# Side-chain recognition between a nanobody and a UPF0213 protein

The target was UPF0213 protein JT31_14965, a small protein from Gammaproteobacteria. The site addressed by the binder, a nanobody (VHH), centred on a β-strand flanked by a helix on one side and a loop near the C-terminus on the other.

Target sequence: MTSWYLYLIRCTDNRLYTGITTDVERRFAQHQAGKGAKALRGKGELALVFSQAVGDRSLALRAEYRIKQLSKAEKERLVGGKMPLEDLLASLQGKTR

Starting nanobody: EVQLLESGGGLVQPGGSLRLSCAASGFYVGWQVMSWVRQAPGKGPEWVSGITGGEGHTWYAASVKGRFTISRDNSKNTLYLQMNSLRAEDTAVYYCARGMIITPRSGKYPRGQGTLVTVSS

Predicted structure:
Amino acid sequence: MTSWYLYLIRCTDNRLYTGITTDVERRFAQHQAGKGAKALRGKGELALVFSQAVGDRSLALRAEYRIKQLSKAEKERLVGGKMPLEDLLASLQGKTR
Amino acid sequence: EVQLLESGGGLVQPGGSLRLSCAASGFYVGWQVMSWVRQAPGKGPEWVSGITGGEGHTWYAASVKGRFTISRDNSKNTLYLQMNSLRAEDTAVYYCARGMIITPRSGKYPRGQGTLVTVSS
Repeated sequence: MTSWYLYLIRCTDNRLYTGITTDVERRFAQHQAGKGAKALRGKGELALVFSQAVGDRSLALRAEYRIKQLSKAEKERLVGGKMPLEDLLASLQGKTR
Repeated sequence: EVQLLESGGGLVQPGGSLRLSCAASGFYVGWQVMSWVRQAPGKGPEWVSGITGGEGHTWYAASVKGRFTISRDNSKNTLYLQMNSLRAEDTAVYYCARGMIITPRSGKYPRGQGTLVTVSS
């Protein structure tokens, strides 16, 4: 797999879970079956609300960390289509002169 | 405000084709996970297809894989569903929606008002 994806899942309690994977469809199915992250087990209906390719594993890990530090309001703008992921990733790619 | 306006439904014979459109406003389709969901008369909602933001990776329910194609035109902020080799069991109201929910329960997720597709000889 040459590309990693950043994704967010909305739970019925309205919380957002952030993850990365090379295969979002398979990983999301694992979460839905209760075989994925502990944080998502027993959370009822899950909705995949964001998924975009990021790049290699190293960049994906840094992107995941950055997204997990965002406020709920910032995550909502991202998943609501009001803010491009590329703006957040630019800071991770060492946007220096 | 978020709005989703589906169109392109109609009456078609088995084996026929239709292309559905979903004009979106209030957000950028190209940054979103978008889906088509359908609801046949007397049935619960069924997820049909999805497309991710960015590169646009596509997913399909087993019942439509190989016959339906999801796509989008980011310059028009519009989502499409090309439906080929239609069957009577594809008869439903088709909705576009933000996000992907494989087993939708509430029907409260952002979606349009739907467009009716009837496949009948």

No experiment underlies this account: the structures and the effects on binding were all predicted by computation. Residues are numbered sequentially along each chain, not by an antibody scheme.

In the starting model, the nanobody's CDR1 loop covered target residues Val79 to Pro84 and reached the strand at Leu48 to Ser51. CDR2 laid Trp59 against the target's Val24, Glu25 and Leu48. In CDR3, Met100 rested on target Phe28 and Leu48 and paired its backbone with the latter. A script chose the swaps, and each candidate was built from the incumbent, the best design so far, and compared with it.

## CDR1 and CDR3 across the loop, helix and strand

The first candidate carried F27L, at a CDR1 phenylalanine that only grazed the target's Gly80 and Gly81. Computed binding went down, and the starting design remained the incumbent. The variant could not be placed reliably on the target. A flat ring may have covered the exposed glycine backbone better than branched leucine, or supported the shape of CDR1.

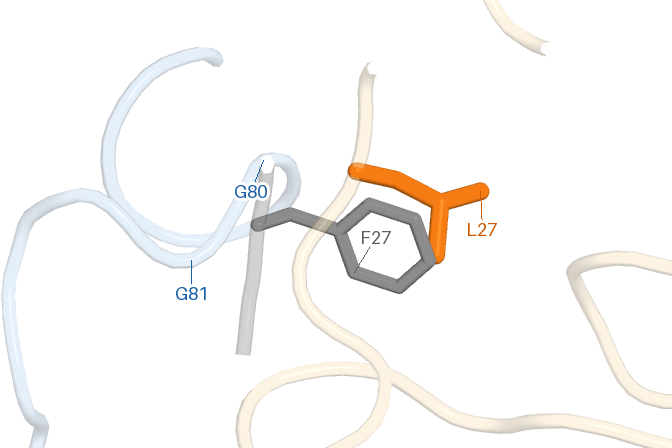
F27L beside target Gly80 and Gly81, with the old side chain gray, the new one orange and target residues blue. Only one of the repeated predictions is pictured each time, with dashes for its possible hydrogen bonds; some don't hold up in repeat predictions, and the text doesn't count them.

W31D put aspartate in place of a CDR1 tryptophan that lay against the target loop from Gly81 to Pro84. The swap was predicted to be harmful and was dropped. No dependable model of the complex emerged, but a short, charged side chain would probably cover little of this loop and pay a price for shedding its water.

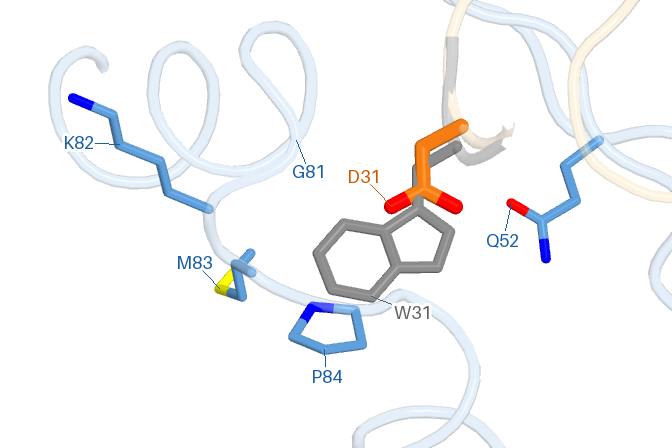
W31D among target Gln52, Gly81, Lys82, Met83 and Pro84.

In CDR3, I102N replaced an isoleucine that leaned on Phe28 of the target helix. Computed binding fell, so isoleucine stayed. The new arrangement was too uncertain to interpret. Asparagine is of broadly similar size but polar, which suggested that the target's aromatic ring needed a hydrocarbon partner.

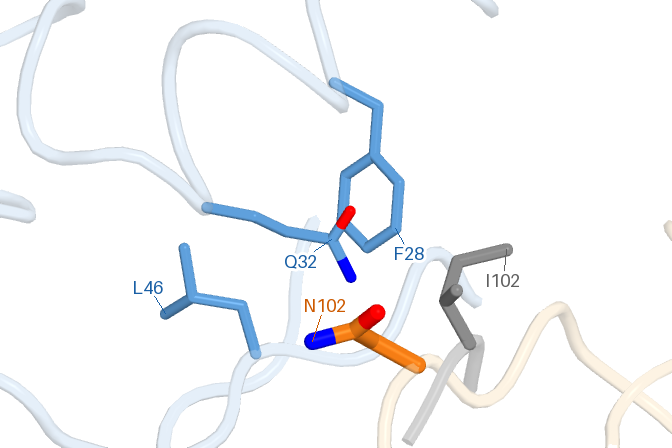
I102N near target Phe28, Gln32 and Leu46.

V33F enlarged the CDR1 valine that sat on the target strand across Leu48, Val49, Phe50 and Ser51. This was predicted to be harmful, and the incumbent stood. No convincing bound position was found. Valine was already in close contact with the strand, so a phenyl ring may have had too little room, hydrophobic though it is.

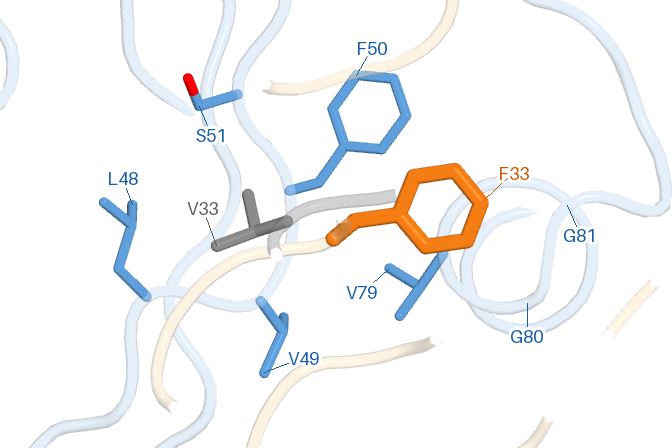
V33F with target Leu48 to Ser51 and Val79 to Gly81.

## Along the strand and its neighbouring helix

T52S removed a methyl group from a CDR2 threonine in contact with target Ser51. Computed binding went up, and the candidate became the incumbent. Ser52 still touched Ser51. In CDR1, the backbone of Trp31 gained a hydrogen bond to target Gln52, while Gln32 lost its packing against target Gly81. The smaller side chain may have let the nanobody settle more comfortably along the strand, with effects reaching into the adjacent loop.

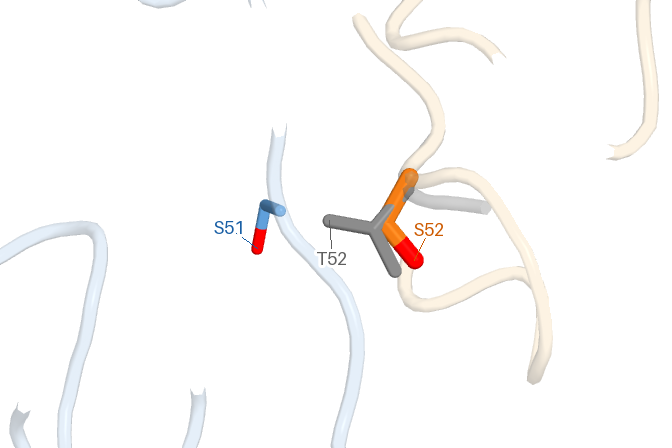
T52S next to target Ser51.

The next candidate combined V33A+R105L. The binder's Val33 now touched target Val49, Phe50 and Ser51, while Arg105 in CDR3 lay against target Glu45 and hydrogen-bonded to it through its own backbone. Computed binding went down sharply, and neither swap was kept. There was no trustworthy structure to inspect. Alanine could have left a gap over the strand, and leucine removed a positive charge beside an acidic residue, but their shares of the loss could not be separated.

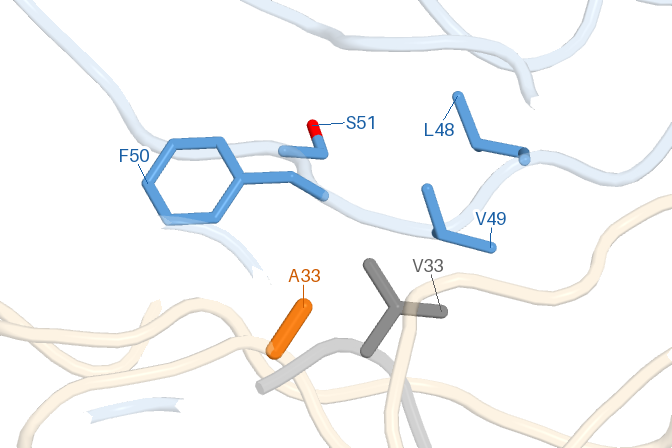
V33A, from the V33A+R105L pair, over target Leu48, Val49, Phe50 and Ser51.

I102L exchanged the CDR3 isoleucine on target Phe28 for its isomer. The swap was predicted to be helpful and joined T52S in the incumbent. Leu102 met the same ring, so no new partner accounted for the gain. Moving the branch one carbon outward probably improved the fit while preserving the nonpolar character that asparagine had lacked.

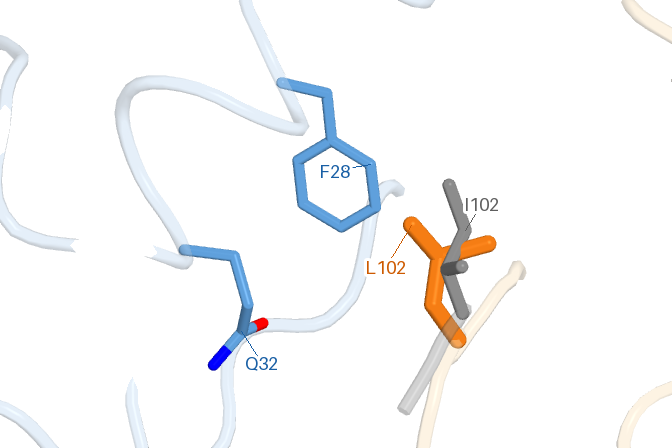
I102L beside target Phe28 and Gln32.

H57T altered a CDR2 histidine that had no consistent contact with the target. Computed binding rose, and the swap was carried forward. Thr57 only brushed target Tyr5, too little to explain the result. A β-branched residue may have suited the nanobody's local backbone better.

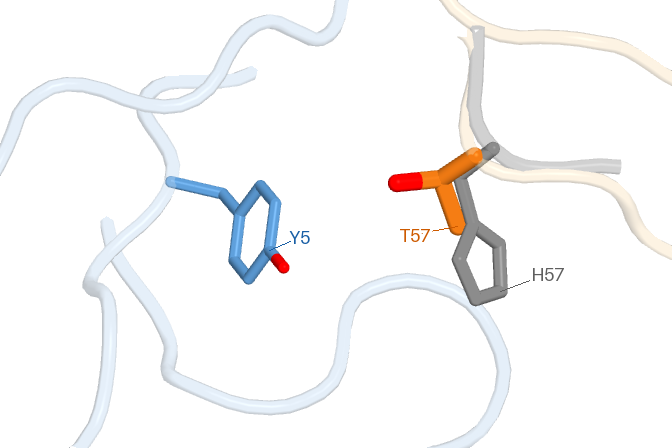
H57T near target Tyr5.

## The two ends of the strand and the Gly81 loop

E55W+P104Y introduced aromatic residues into CDR2 and CDR3 together. The binder's Glu55 had packed against target Tyr5, Gln52 and Ala53 and hydrogen-bonded to the Ala53 backbone, whereas Pro104 had only skimmed target Glu45. The pair was predicted to be very harmful and was discarded. The complex could not be modelled with confidence. Loss of the glutamate's hydrogen bond, added bulk and loss of proline's rigidity were all possible causes.

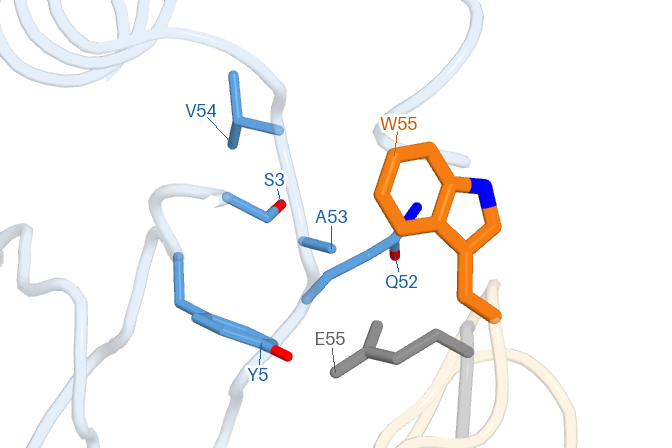
E55W, from the E55W+P104Y pair, among target Ser3, Tyr5, Gln52, Ala53 and Val54.

Y28A trimmed a CDR1 tyrosine whose backbone was hydrogen-bonded to that of target Gly81. Computed binding went down, and tyrosine was retained. Ala28 made no lasting contact. The binder's Trp31 also lost its hydrogen bond to target Gln52 and its packing on Lys82, and the binder's Arg98 lost its bond to the target's Gly80 backbone. Alanine has the same backbone groups as tyrosine, so the ring probably helped hold this region in position.

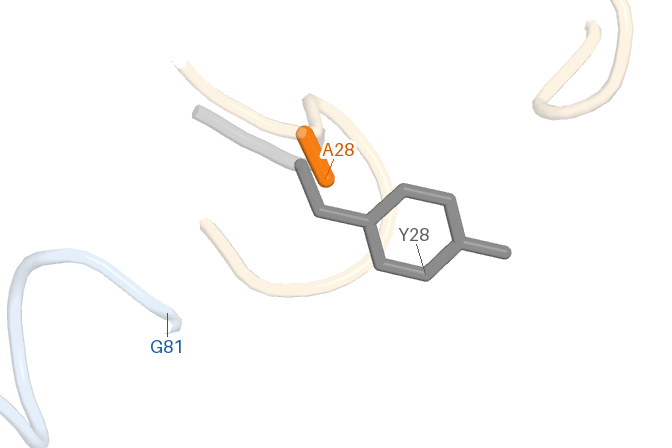
Y28A beside target Gly81.

S106F replaced a CDR3 serine that hydrogen-bonded to target Glu45 through both backbone and side chain. The swap was predicted to be harmless but offered no gain, so the incumbent was unchanged. Phe106 had no stable contact with the target. The serine's bonds were apparently worth little, as is common at the edge of an interface, where water can replace them.

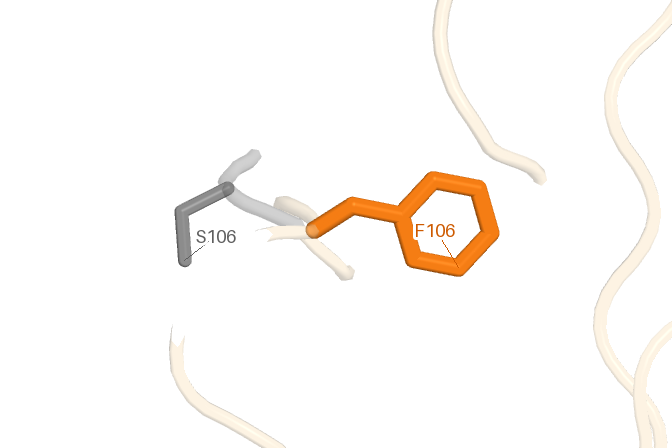
S106F, with the old binder laid onto the new pose and no target residue close enough to be drawn.

E55M changed only the CDR2 glutamate that lay against target Tyr5, Gln52 and Ala53 and bonded to the Ala53 backbone. Computed binding dropped steeply, and the candidate was set aside. Met55 did not stay in touch with the target. Methionine has comparable reach and flexibility, so the carboxylate, which can accept a hydrogen bond from a backbone amide, was the likely missing feature.

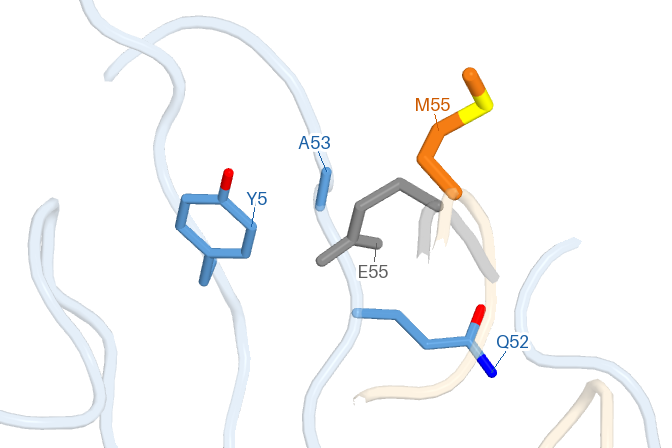
E55M with target Tyr5, Gln52 and Ala53.

E55L offered the same target residues a compact, branched hydrocarbon in place of the glutamate. It was predicted to be strongly harmful, and Glu55 stayed. Leucine likewise formed no persistent contact. Even beside the aromatic ring of target Tyr5, nonpolar surface seemed unable to substitute for the polar anchor.

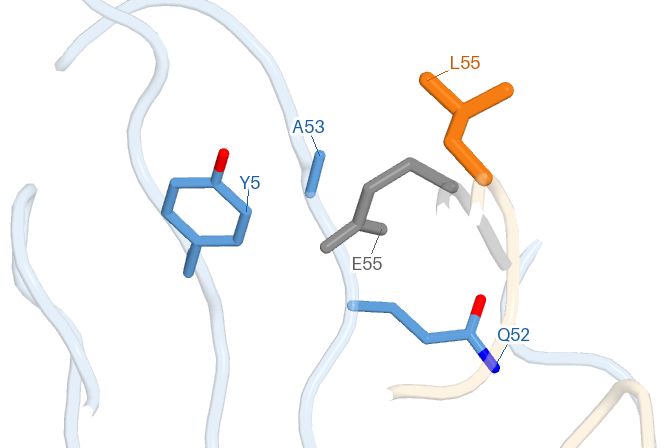
E55L with target Tyr5, Gln52 and Ala53.

R105K kept the positive charge of a CDR3 arginine whose contact at this stage was a hydrogen bond from its backbone to target Glu45. Computed binding went down, leaving arginine in place. Lys105 made the same bond, so the contacts did not explain the loss. Arginine's longer reach or more widely spread charge may have mattered.

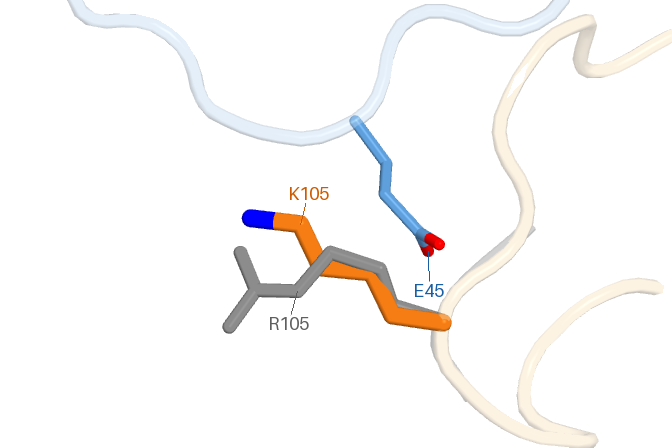
R105K next to target Glu45.

W31L+G99A made one side chain smaller and another larger. Trp31 in CDR1 had covered target Gly81 to Pro84 and bonded through its backbone to Gln52, while Gly99 in CDR3 had lightly touched target Leu48 and Val49. Computed binding went up, and both swaps entered the incumbent. Leu31 kept the hydrogen bond and the packing on Gly81, Lys82 and Pro84, giving up Met83. Ala99 made light contact with Ala47 as well as Leu48 and Val49. Leucine may have supplied the nonpolar cover that aspartate could not, and alanine may have stiffened CDR3, but neither swap was tested alone.

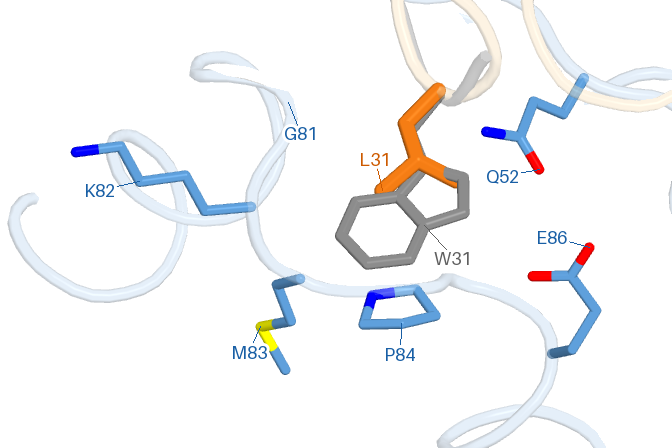
W31L, from the W31L+G99A pair, among target Gln52, Gly81 to Pro84 and Glu86.

E55G removed the CDR2 side chain that packed against target Tyr5, Gln52 and Ala53 and bonded to the Ala53 backbone. Computed binding fell by a wide margin, and the swap was rejected. Gly55 held no regular contact, and the binder's Leu31 lost its packing on target Lys82. Since glycine adds no bulk, crowding was an unlikely common explanation for the losses at this position. The absent carboxylate fitted them all.

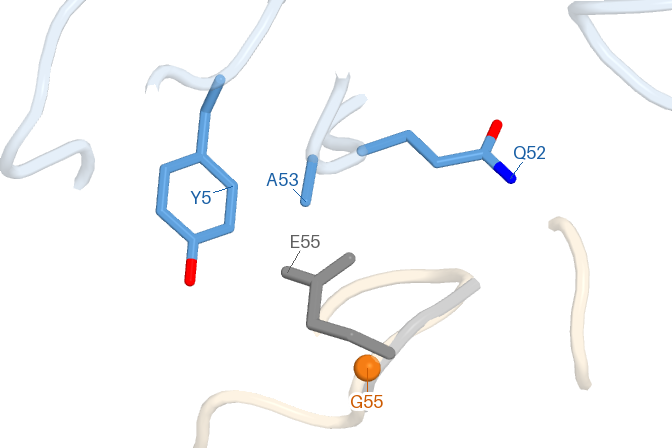
E55G with target Tyr5, Gln52 and Ala53.

S106P placed proline at the CDR3 serine, which by then only grazed target Glu45. Computed binding stayed about level, and the incumbent was kept. Pro106 made no sustained contact, and the binder's Leu31 lost its backbone hydrogen bond to target Gln52. Tolerance of both proline and phenylalanine suggested that position 106 contributed little.

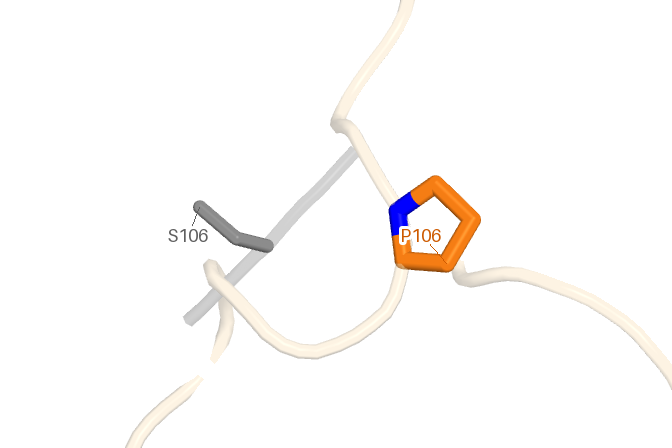
S106P, with the old binder superimposed on the new pose and no target residue near enough to be drawn.

## The interface as a whole

The best design in the series carried W31L+T52S+H57T+G99A+I102L. Its computed binding was far above that of the start, and its interface was predicted with confidence.

Final nanobody: EVQLLESGGGLVQPGGSLRLSCAASGFYVGLQVMSWVRQAPGKGPEWVSGISGGEGTTWYAASVKGRFTISRDNSKNTLYLQMNSLRAEDTAVYYCARAMILTPRSGKYPRGQGTLVTVSS

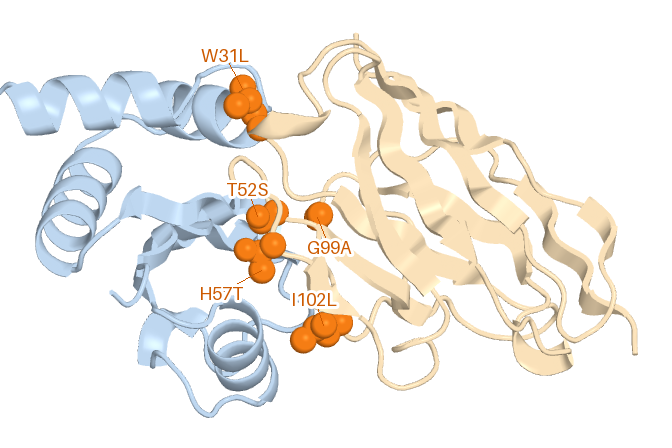
The whole final complex, with the target pale blue, the binder pale orange and side chains that differ from the start as orange spheres.

Along the target strand, the predictions favored modest side chains and hydrogen bonds to the backbone. The binder's Val33 did better than phenylalanine, and Ser52 better than threonine. Gly53 and Met100, never varied, paired with the backbones of target Ser51 and Leu48. The clearest predicted preference was for Glu55, bonded to the backbone of target Ala53, while threonine was favored over histidine nearby at 57.

On the flanks, the predictions favored well-fitted nonpolar surface. The binder's Leu102 lay on target Phe28 and Ala29, and the unchanged Trp59 met the same helix. Over the target's Gly81 loop, aromatic residues were preferred at binder positions 27 and 28, with a hydrophobic residue at 31, where leucine did best in company with Ala99. Beside target Glu45, arginine was preferred to lysine at 105, whereas 106 was permissive.

By these predictions, the changes to avoid were removing the carboxylate at 55, placing short polar or charged side chains at 31 or 102, crowding position 33 and stripping the rings from 27 or 28.